How does a binder grip a surface where greasy side chains lie among charged ones? That is the problem posed by the UPF0102 protein CLOHIR_01188 from Clostridia. At this site, a helix mixing methionine and isoleucine with glutamates and lysines adjoins loops and a strand, so a partner must cover nonpolar atoms while keeping polar groups satisfied.

The target's sequence: MNNVEKGKIGEDIALEFLKKKGATIKERNFRGRFGEIDIIAFFNTTEIVFIEVKSRSSCRYGFPAEAVGKSKQNKIRKTAEEYIMKNNLHRVSIRFDVVEIYMNDKKIRHIVNAF

The starting binder, a nanobody: EVQLQASGGGLVQAGGSLRLSCAASRSNISSYITGWYRQAPGKQRELVASIGWSGVTYYPDSVKGRFAISRDNAENTVYLQMNSLKPEDTAVYYCNTFKNGGDGFWGQGTQVTVSS

The two are predicted to dock like this:
Amino acid sequence: MNNVEKGKIGEDIALEFLKKKGATIKERNFRGRFGEIDIIAFFNTTEIVFIEVKSRSSCRYGFPAEAVGKSKQNKIRKTAEEYIMKNNLHRVSIRFDVVEIYMNDKKIRHIVNAF
Amino acid sequence: EVQLQASGGGLVQAGGSLRLSCAASRSNISSYITGWYRQAPGKQRELVASIGWSGVTYYPDSVKGRFAISRDNAENTVYLQMNSLKPEDTAVYYCNTFKNGGDGFWGQGTQVTVSS
């Protein structure tokens, strides 16, 4: 299974995991001027969550110290602002999460407010 | 609670320019997403420009390329530069801010009239 196939499977797993936790999925693979956001969801009527999905083979040697690098964090923040302004989302709070999928371990790590 | 003062409206000939100002007090404007809206008689209020806390801007197609929004953090002010004005840009212009998880705040409107 190549990395593109792992990424697509990982996103599908993350999406189902988020739905089971009560999320309403608003958009997948939103592309803006500054980057892309994998999943955009509401967990309640007033909180929008921008989610980066990381598909990995194993967590055998522990977890990375930082799930998303600062350059990518900045691109995600700018892309989220673009989404909010485009959709006129005035009264929602904003959260950035990471969902890590460990394919070989069949494990999901959900990092709330990752950045 | 942020307070907003919109100014800079007036009468201008078609093809001309105006600069609107939205001055904030009691809070830093950089903590908010700020938008300029307009409302012509008999029409609904519509967004014409917005700027986010990181400086990202958004424009609808009707004004893209003619209007520019900017923020001056030292002056605690958001500006709307309006160029190549057309009679259809005639409206009352309002600025509005909102903060992540908070209520929005509106400034008073400023009239822009573009004569042919």

All structures and binding outcomes here are computed, and none is measured. Numbering runs sequentially along each chain, without an antibody scheme. Each trial mutates the incumbent, the best binder so far.

Is it true that glycine in place of Ser50 would impair recognition of the target? No, predicted recognition improves greatly, and this variant becomes the incumbent. The CDR2 serine rests against the target's Met85, which glycine only grazes. Elsewhere, the binder's Tyr37 and Asn96 gain contacts with target His90, while its Trp53 loses a hydrogen bond to target Glu81. Removing the side chain may let the binder settle better around the methionine.

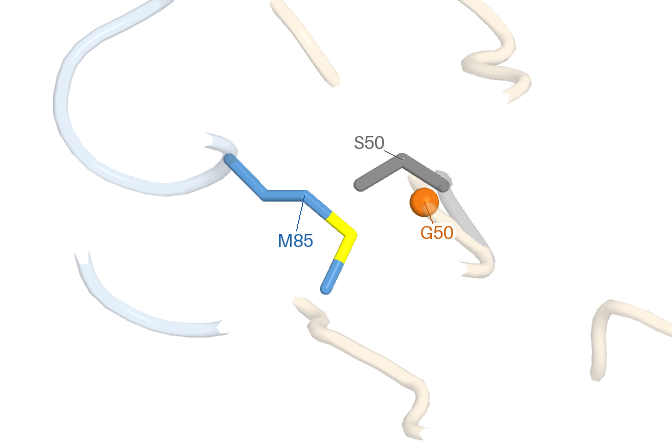
Glycine in place of Ser50 beside target Met85, with the old side chain gray, the new residue orange and the target blue. Dashes in these pictures mark polar contacts in a single prediction; only those that persist from model to model count as bonds in the text.

Do tyrosine in place of both Gly50 and Phe98, valine in place of Thr57 and aspartate in place of Gly104 undermine what the incumbent does well? Yes, severely, according to the prediction. No reliable placement emerges, so the fate of Phe98's contacts with target Ile84, Leu89 and His90 is unknown. Crowding at position 50 is plausible, but this trial cannot assign blame.

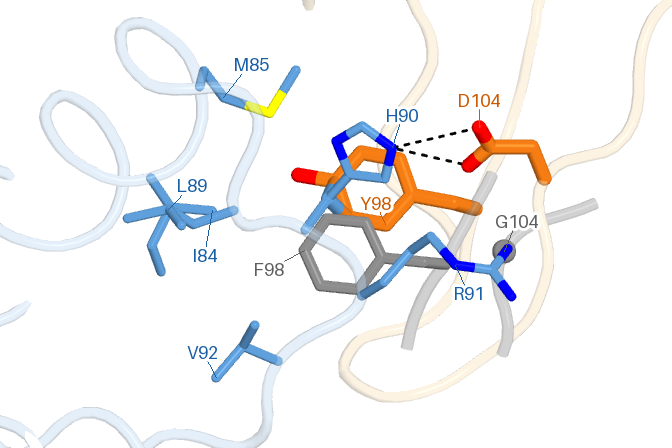
Tyrosine in place of Phe98 and aspartate in place of Gly104, near target Ile84, Leu89, His90 and Arg91.

Would valine in place of Ile33 and threonine in place of Val56 hurt how this binder sticks? Yes, they are predicted to hurt, and neither is kept. In CDR1, the shorter valine retains target Met85 but loses Ile84. In CDR2, threonine trades contact with target Lys78 for packing and a hydrogen bond with Glu81. The polar gain may not repay the lost packing.

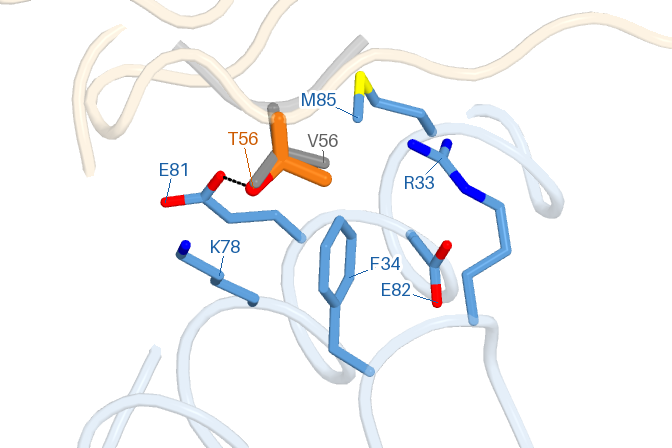
Threonine in place of Val56, near target Phe34, Lys78 and Glu81.

With serine in place of Gly52, tyrosine in place of Phe98, arginine in place of Asp103 and glutamate in place of Gly104, would the complex be more or less stable? More stable, as modelled, and all four mutations carry forward. Where glycine hardly reaches, Ser52 meets target Met85 and hydrogen-bonds to Glu81. In CDR3, Glu104 likewise gains packing and a hydrogen bond with target His90. These gains apparently outweigh the losses: Tyr98 gives up target Ile84 and Leu89, position 103 its salt bridge to target Arg91, and Trp53 and Ser54 their backbone bonds to target Glu81.

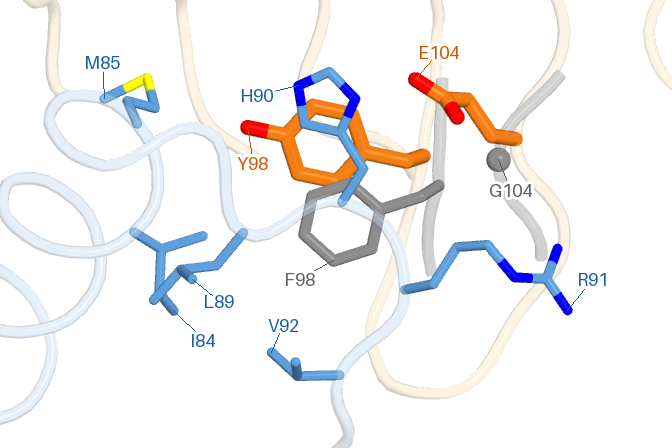
Tyrosine in place of Phe98 and glutamate in place of Gly104, near target Ile84, Leu89, His90 and Arg91.

Methionine in place of Ile51 would impair recognition: true? True, predicted recognition suffers, and isoleucine stays. Either CDR2 residue merely brushes target Met85, and the binder's Asn100 even gains a hydrogen bond to the backbone of target Ser93. The contacts do not explain the decline.

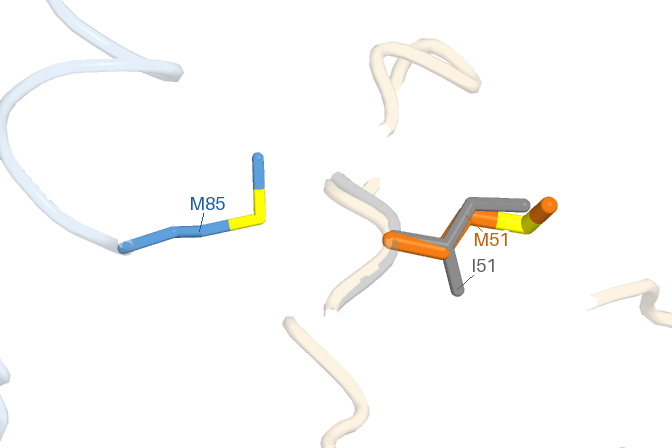
Methionine in place of Ile51, beside target Met85.

Does tyrosine in place of Gly50, on its own, undermine the incumbent? Yes, computed binding is far poorer, with no dependable arrangement of the complex. Glycine already skims target Met85, so an aromatic ring probably has nowhere to go. This mutation could account for the second trial's result by itself.

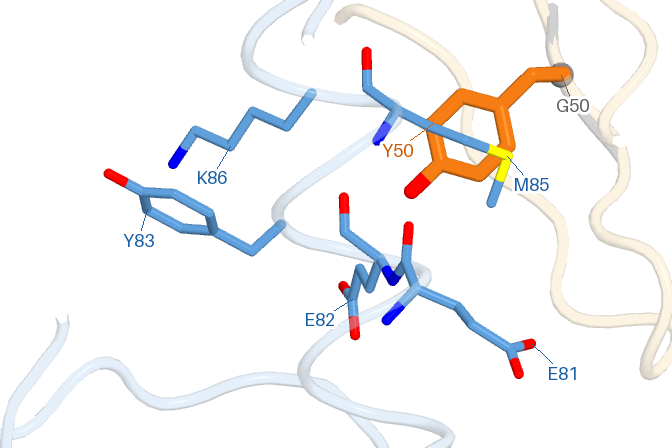
Tyrosine in place of Gly50, overlaid on the earlier design's pose near target Glu81, Glu82 and Met85.

Would glycine in place of Ser52, threonine in place of Val56, leucine in place of Tyr98 and serine in place of Arg103 hurt the binder's grip? Yes, they are predicted to hurt badly. The incumbent uses Ser52 and Val56 against the target helix and Tyr98 against target His90. The variant's position is too uncertain to show which change matters.

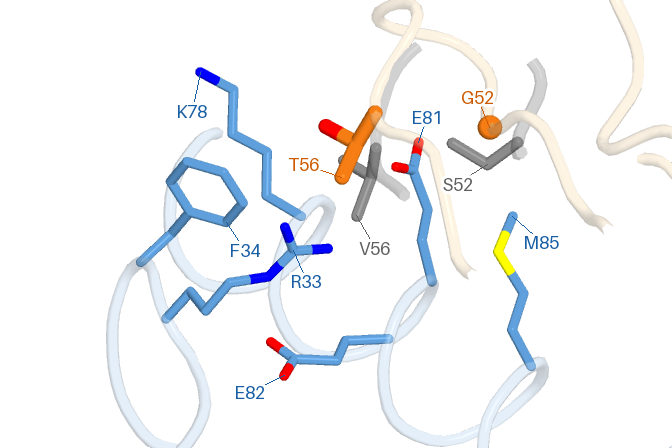
Threonine in place of Val56 and glycine in place of Ser52, near target Phe34, Lys78, Glu81 and Met85.

If the binder carries tryptophan in place of Gly50, is the complex more or less stable? Far less stable, by prediction, and glycine remains. Its light touch on target Met85 gives way to a complex with no trustworthy geometry. As with tyrosine, bulk is the likely cause.

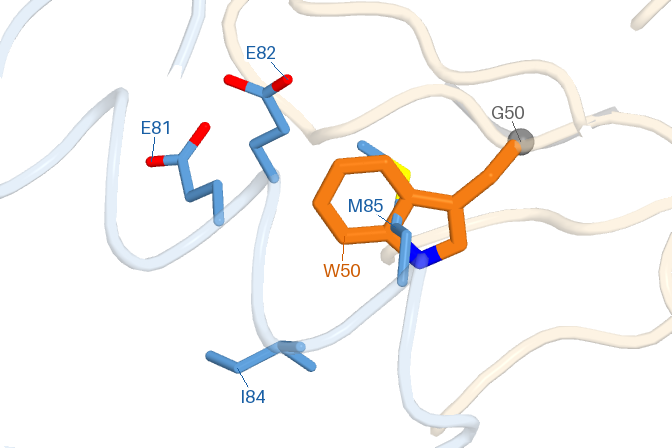
Tryptophan in place of Gly50, overlaid on the earlier design's pose near target Glu81, Ile84 and Met85.

Is it true that glycine in place of Glu104 would impair recognition? Yes, modelled recognition weakens, so glutamate stays. Its hydrogen bond and packing with target His90 dwindle to a faint contact. Because this reverses just one of the fourth trial's mutations, it shows that Glu104 contributes in its own right.

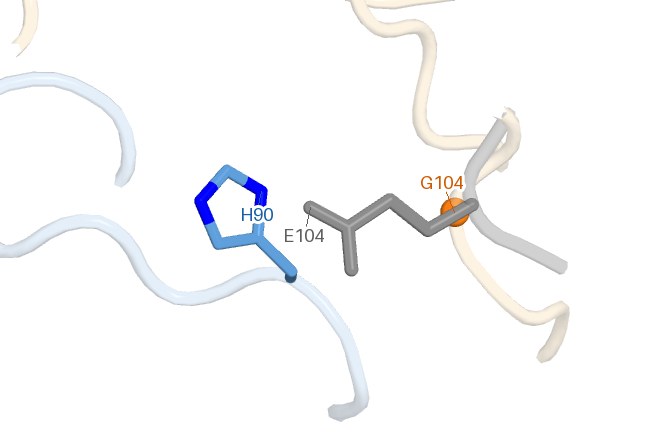
Glycine in place of Glu104, beside target His90.

Do glutamine in place of Thr57, aspartate in place of Tyr58, tyrosine in place of Asn100 and histidine in place of Glu104 undermine the incumbent? Yes, predicted binding falls sharply. In the incumbent, Tyr58 lies against target Met85 and Lys86, and Asn100 bonds to the backbone of target Ile94. Putting a charge beside the methionine may be costly, but without a credible structure the causes stay tangled.

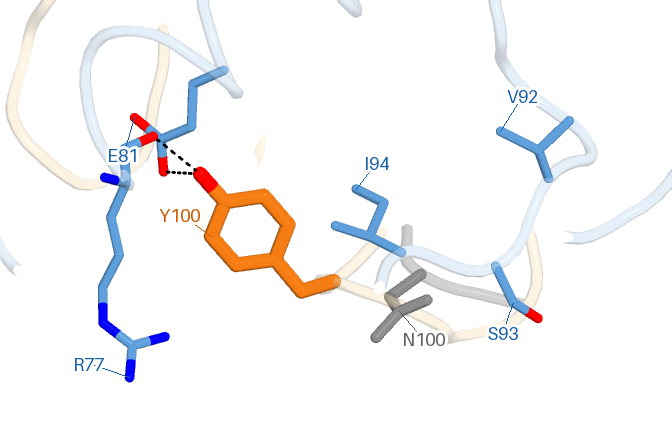
Tyrosine in place of Asn100, near target Val92, Ser93 and Ile94.

Would alanine in place of Gly50, glycine in place of Ser52, serine in place of Thr57 and lysine in place of Asn96 hurt how the binder sticks? Yes, they are expected to hurt greatly. Ala50 presses on target Met85 and Lys96 hydrogen-bonds to target His90, but position 52 loses its bond to target Glu81, and the binder's Tyr37 switches its bond from target His90 to Asn88. Closer contact from position 50 may again mean crowding, though nothing isolates it.

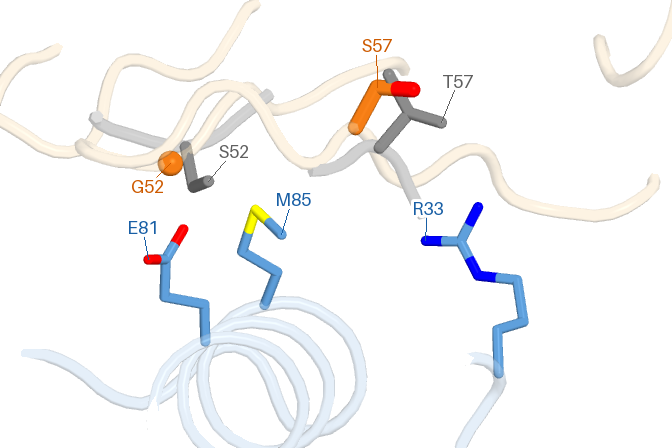
Glycine in place of Ser52 and serine in place of Thr57, near target Arg33, Glu81 and Met85.

With leucine in place of Asn100 and glutamine in place of Gly101, would the complex be more or less stable? More stable, as computed, making this the new incumbent. CDR3 position 100 leaves target Ser93 and Ile94 to nestle against Ile84 and Val92, pairing its backbone with that of Arg91. Gln101 exchanges glycine's backbone bond to target Val92 for packing against Val92 and Ser93, and the binder's Tyr98 gains a bond to target Leu89's backbone. Leucine plausibly suits this greasy patch, but the credit belongs to the pair.

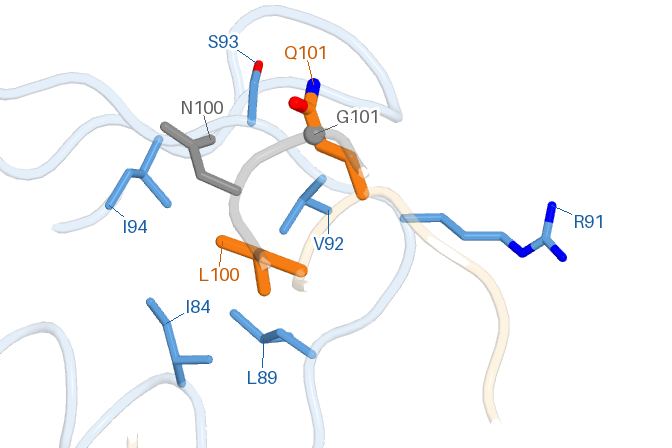
Leucine in place of Asn100 and glutamine in place of Gly101, near target Ile84, Arg91, Val92 and Ser93.

Leucine in place of Ser52 would impair recognition: true? True, and the predicted loss is large, leaving no convincing bound arrangement. Serine fits against target Met85 while bonding to Glu81. Leucine's side chain cannot make that bond and probably needs more room than the helix allows.

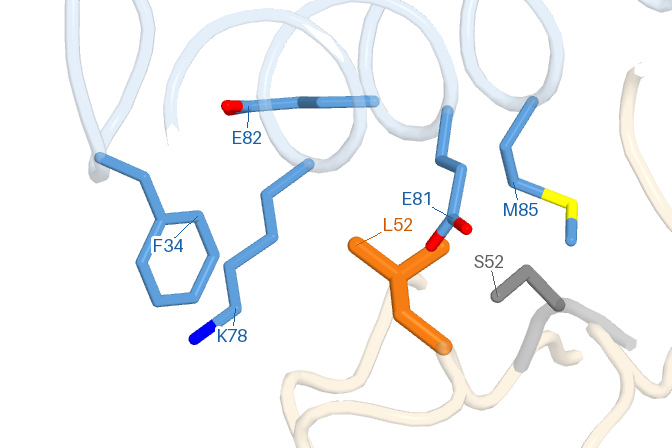
Leucine in place of Ser52, near target Lys78, Glu81 and Met85.

Do glutamate in place of Gly50, leucine in place of Ile51, phenylalanine in place of Ser52 and isoleucine in place of Leu100 undermine the incumbent? Yes, drastically, in the prediction, and the new contacts cannot be read reliably. Earlier single mutations cast suspicion on the added bulk at positions 50 and 52, facing target Met85. Little can be concluded about the other two changes.

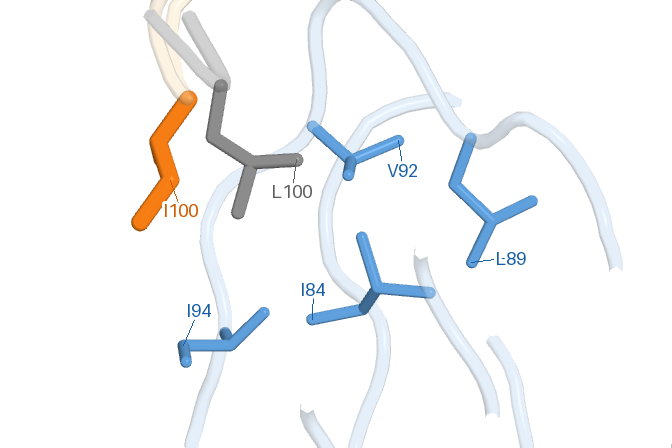
Isoleucine in place of Leu100, overlaid on the earlier design's pose near target Ile84, Leu89, Val92 and Ile94.

Would glycine in place of each of Ser52, Gln101 and Glu104, with phenylalanine in place of Trp53, hurt the binder's hold? Yes, the expected damage is heavy. Positions 52 and 104 lose their hydrogen bonds to target Glu81 and His90. Tryptophan spans target Glu81, Ile84 and Ile94, whereas phenylalanine scarcely reaches Glu81. Gly101 recovers its backbone bond to target Val92, apparently too little compensation.

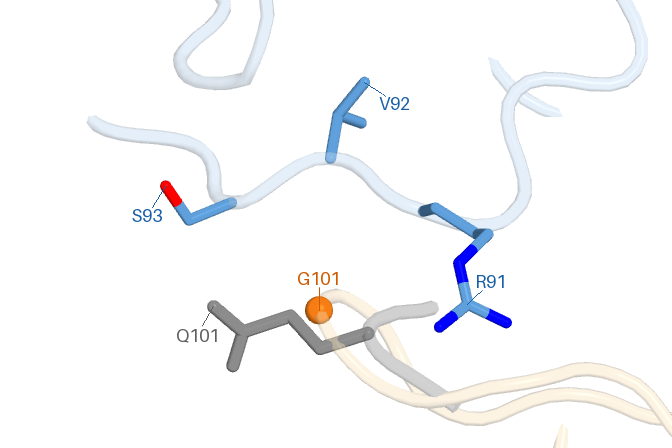
Glycine in place of Gln101, near target Arg91, Val92 and Ser93.

If the binder carries arginine in place of Gln101, is the complex more or less stable? About equally stable, as modelled, so the incumbent stands. Arginine sits more loosely on target Val92 and Ser93, while the binder's Tyr98 and Leu100 add packing against target Leu89 and Ile94, and its Glu104 moves a bond from target His90 to Asn88. These shifts may cancel.

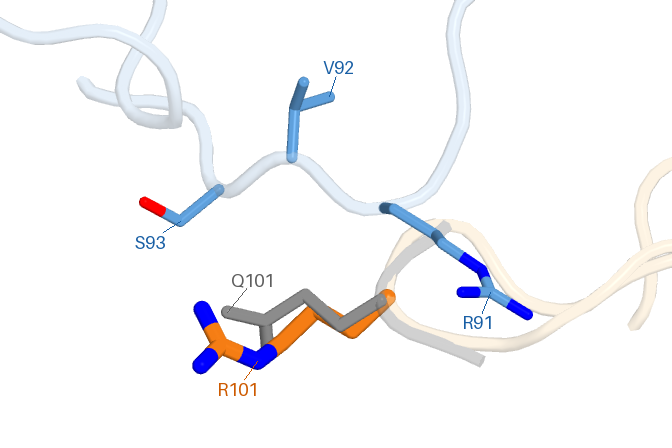
Arginine in place of Gln101, near target Arg91, Val92 and Ser93.

Is it true that isoleucine in place of Thr57 and valine in place of Leu100 would impair recognition? Yes, predicted recognition declines. Val100 keeps leucine's partners and adds target Ile94, but Ile57 loses threonine's hydrogen bonds to target Arg33. The binder's Tyr98 and Glu104 also lose bonds to target Leu89 and His90, so polar losses may outweigh the extra packing.

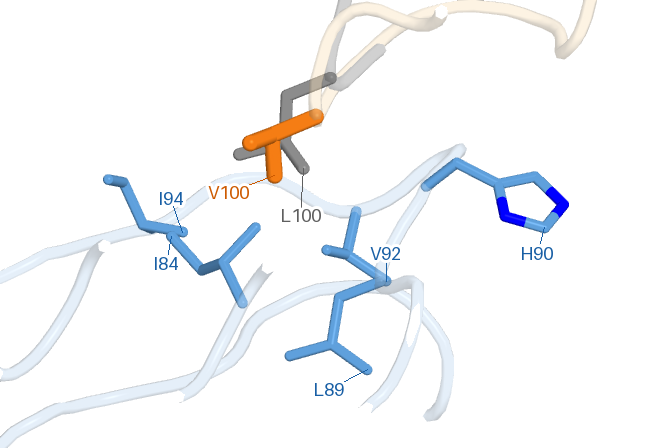
Valine in place of Leu100, near target Ile84, Val92 and Ile94.

Do isoleucine in place of Ser54 and leucine in place of Tyr98 undermine what the incumbent does well? Yes, computed binding drops steeply, and the binder cannot be placed with assurance. Ser54 hydrogen-bonds to target Glu81, and Tyr98 to target Leu89's backbone. Neither replacement has a hydroxyl, which may explain their joint cost.

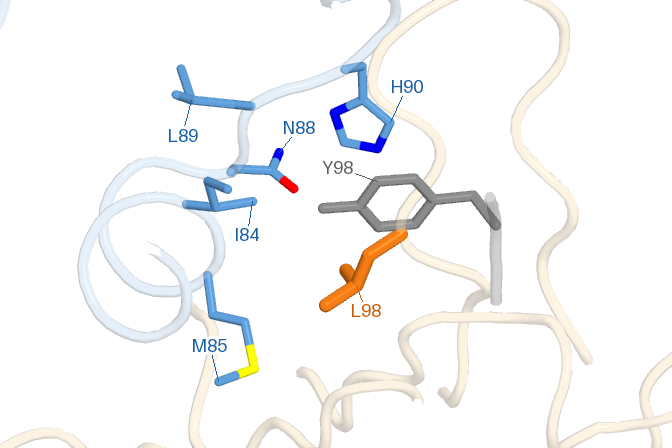
Leucine in place of Tyr98, overlaid on the earlier design's pose near target Asn88, Leu89 and His90.

The best design comes from the twelfth trial and is predicted to bind far better than the start. It carries Gly50, Ser52, Tyr98, Leu100, Gln101, Arg103 and Glu104.

Its sequence: EVQLQASGGGLVQAGGSLRLSCAASRSNISSYITGWYRQAPGKQRELVAGISWSGVTYYPDSVKGRFAISRDNAENTVYLQMNSLKPEDTAVYYCNTYKLQGREFWGQGTQVTVSS

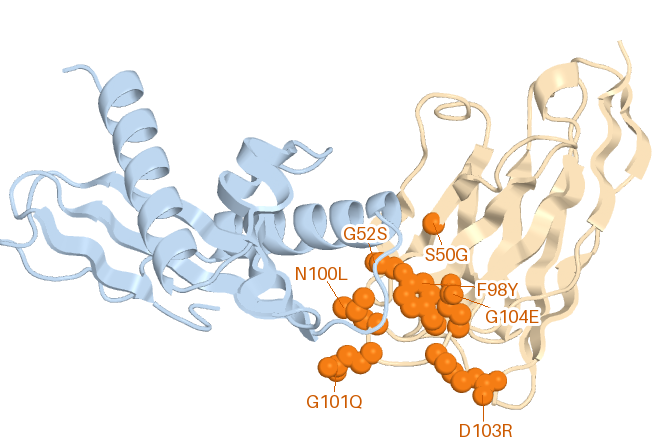
The whole final complex, with the target pale blue, the binder pale orange and side chains that differ from the start as orange spheres.

Against the target helix, the predictions favor glycine at binder position 50, leaving room for target Met85, and small hydroxyl side chains at 52 and probably 54 for target Glu81. Around them, the binder's Ile33, Trp53, Val56 and Tyr58 supply packing, and its Thr57 bonds to target Arg33, although none is tested alone.

Along the target's loop and strand, they favor glutamate at binder position 104 and tyrosine at 98 beside target His90, with leucine at 100 against target Ile84 and Val92. Of these, only the glutamate has individual support. Position 101 accepts glutamine or arginine. The predictions argue against bulk at 50 or 52, methionine at 51, and stripping away the polar partners of target Glu81 and His90.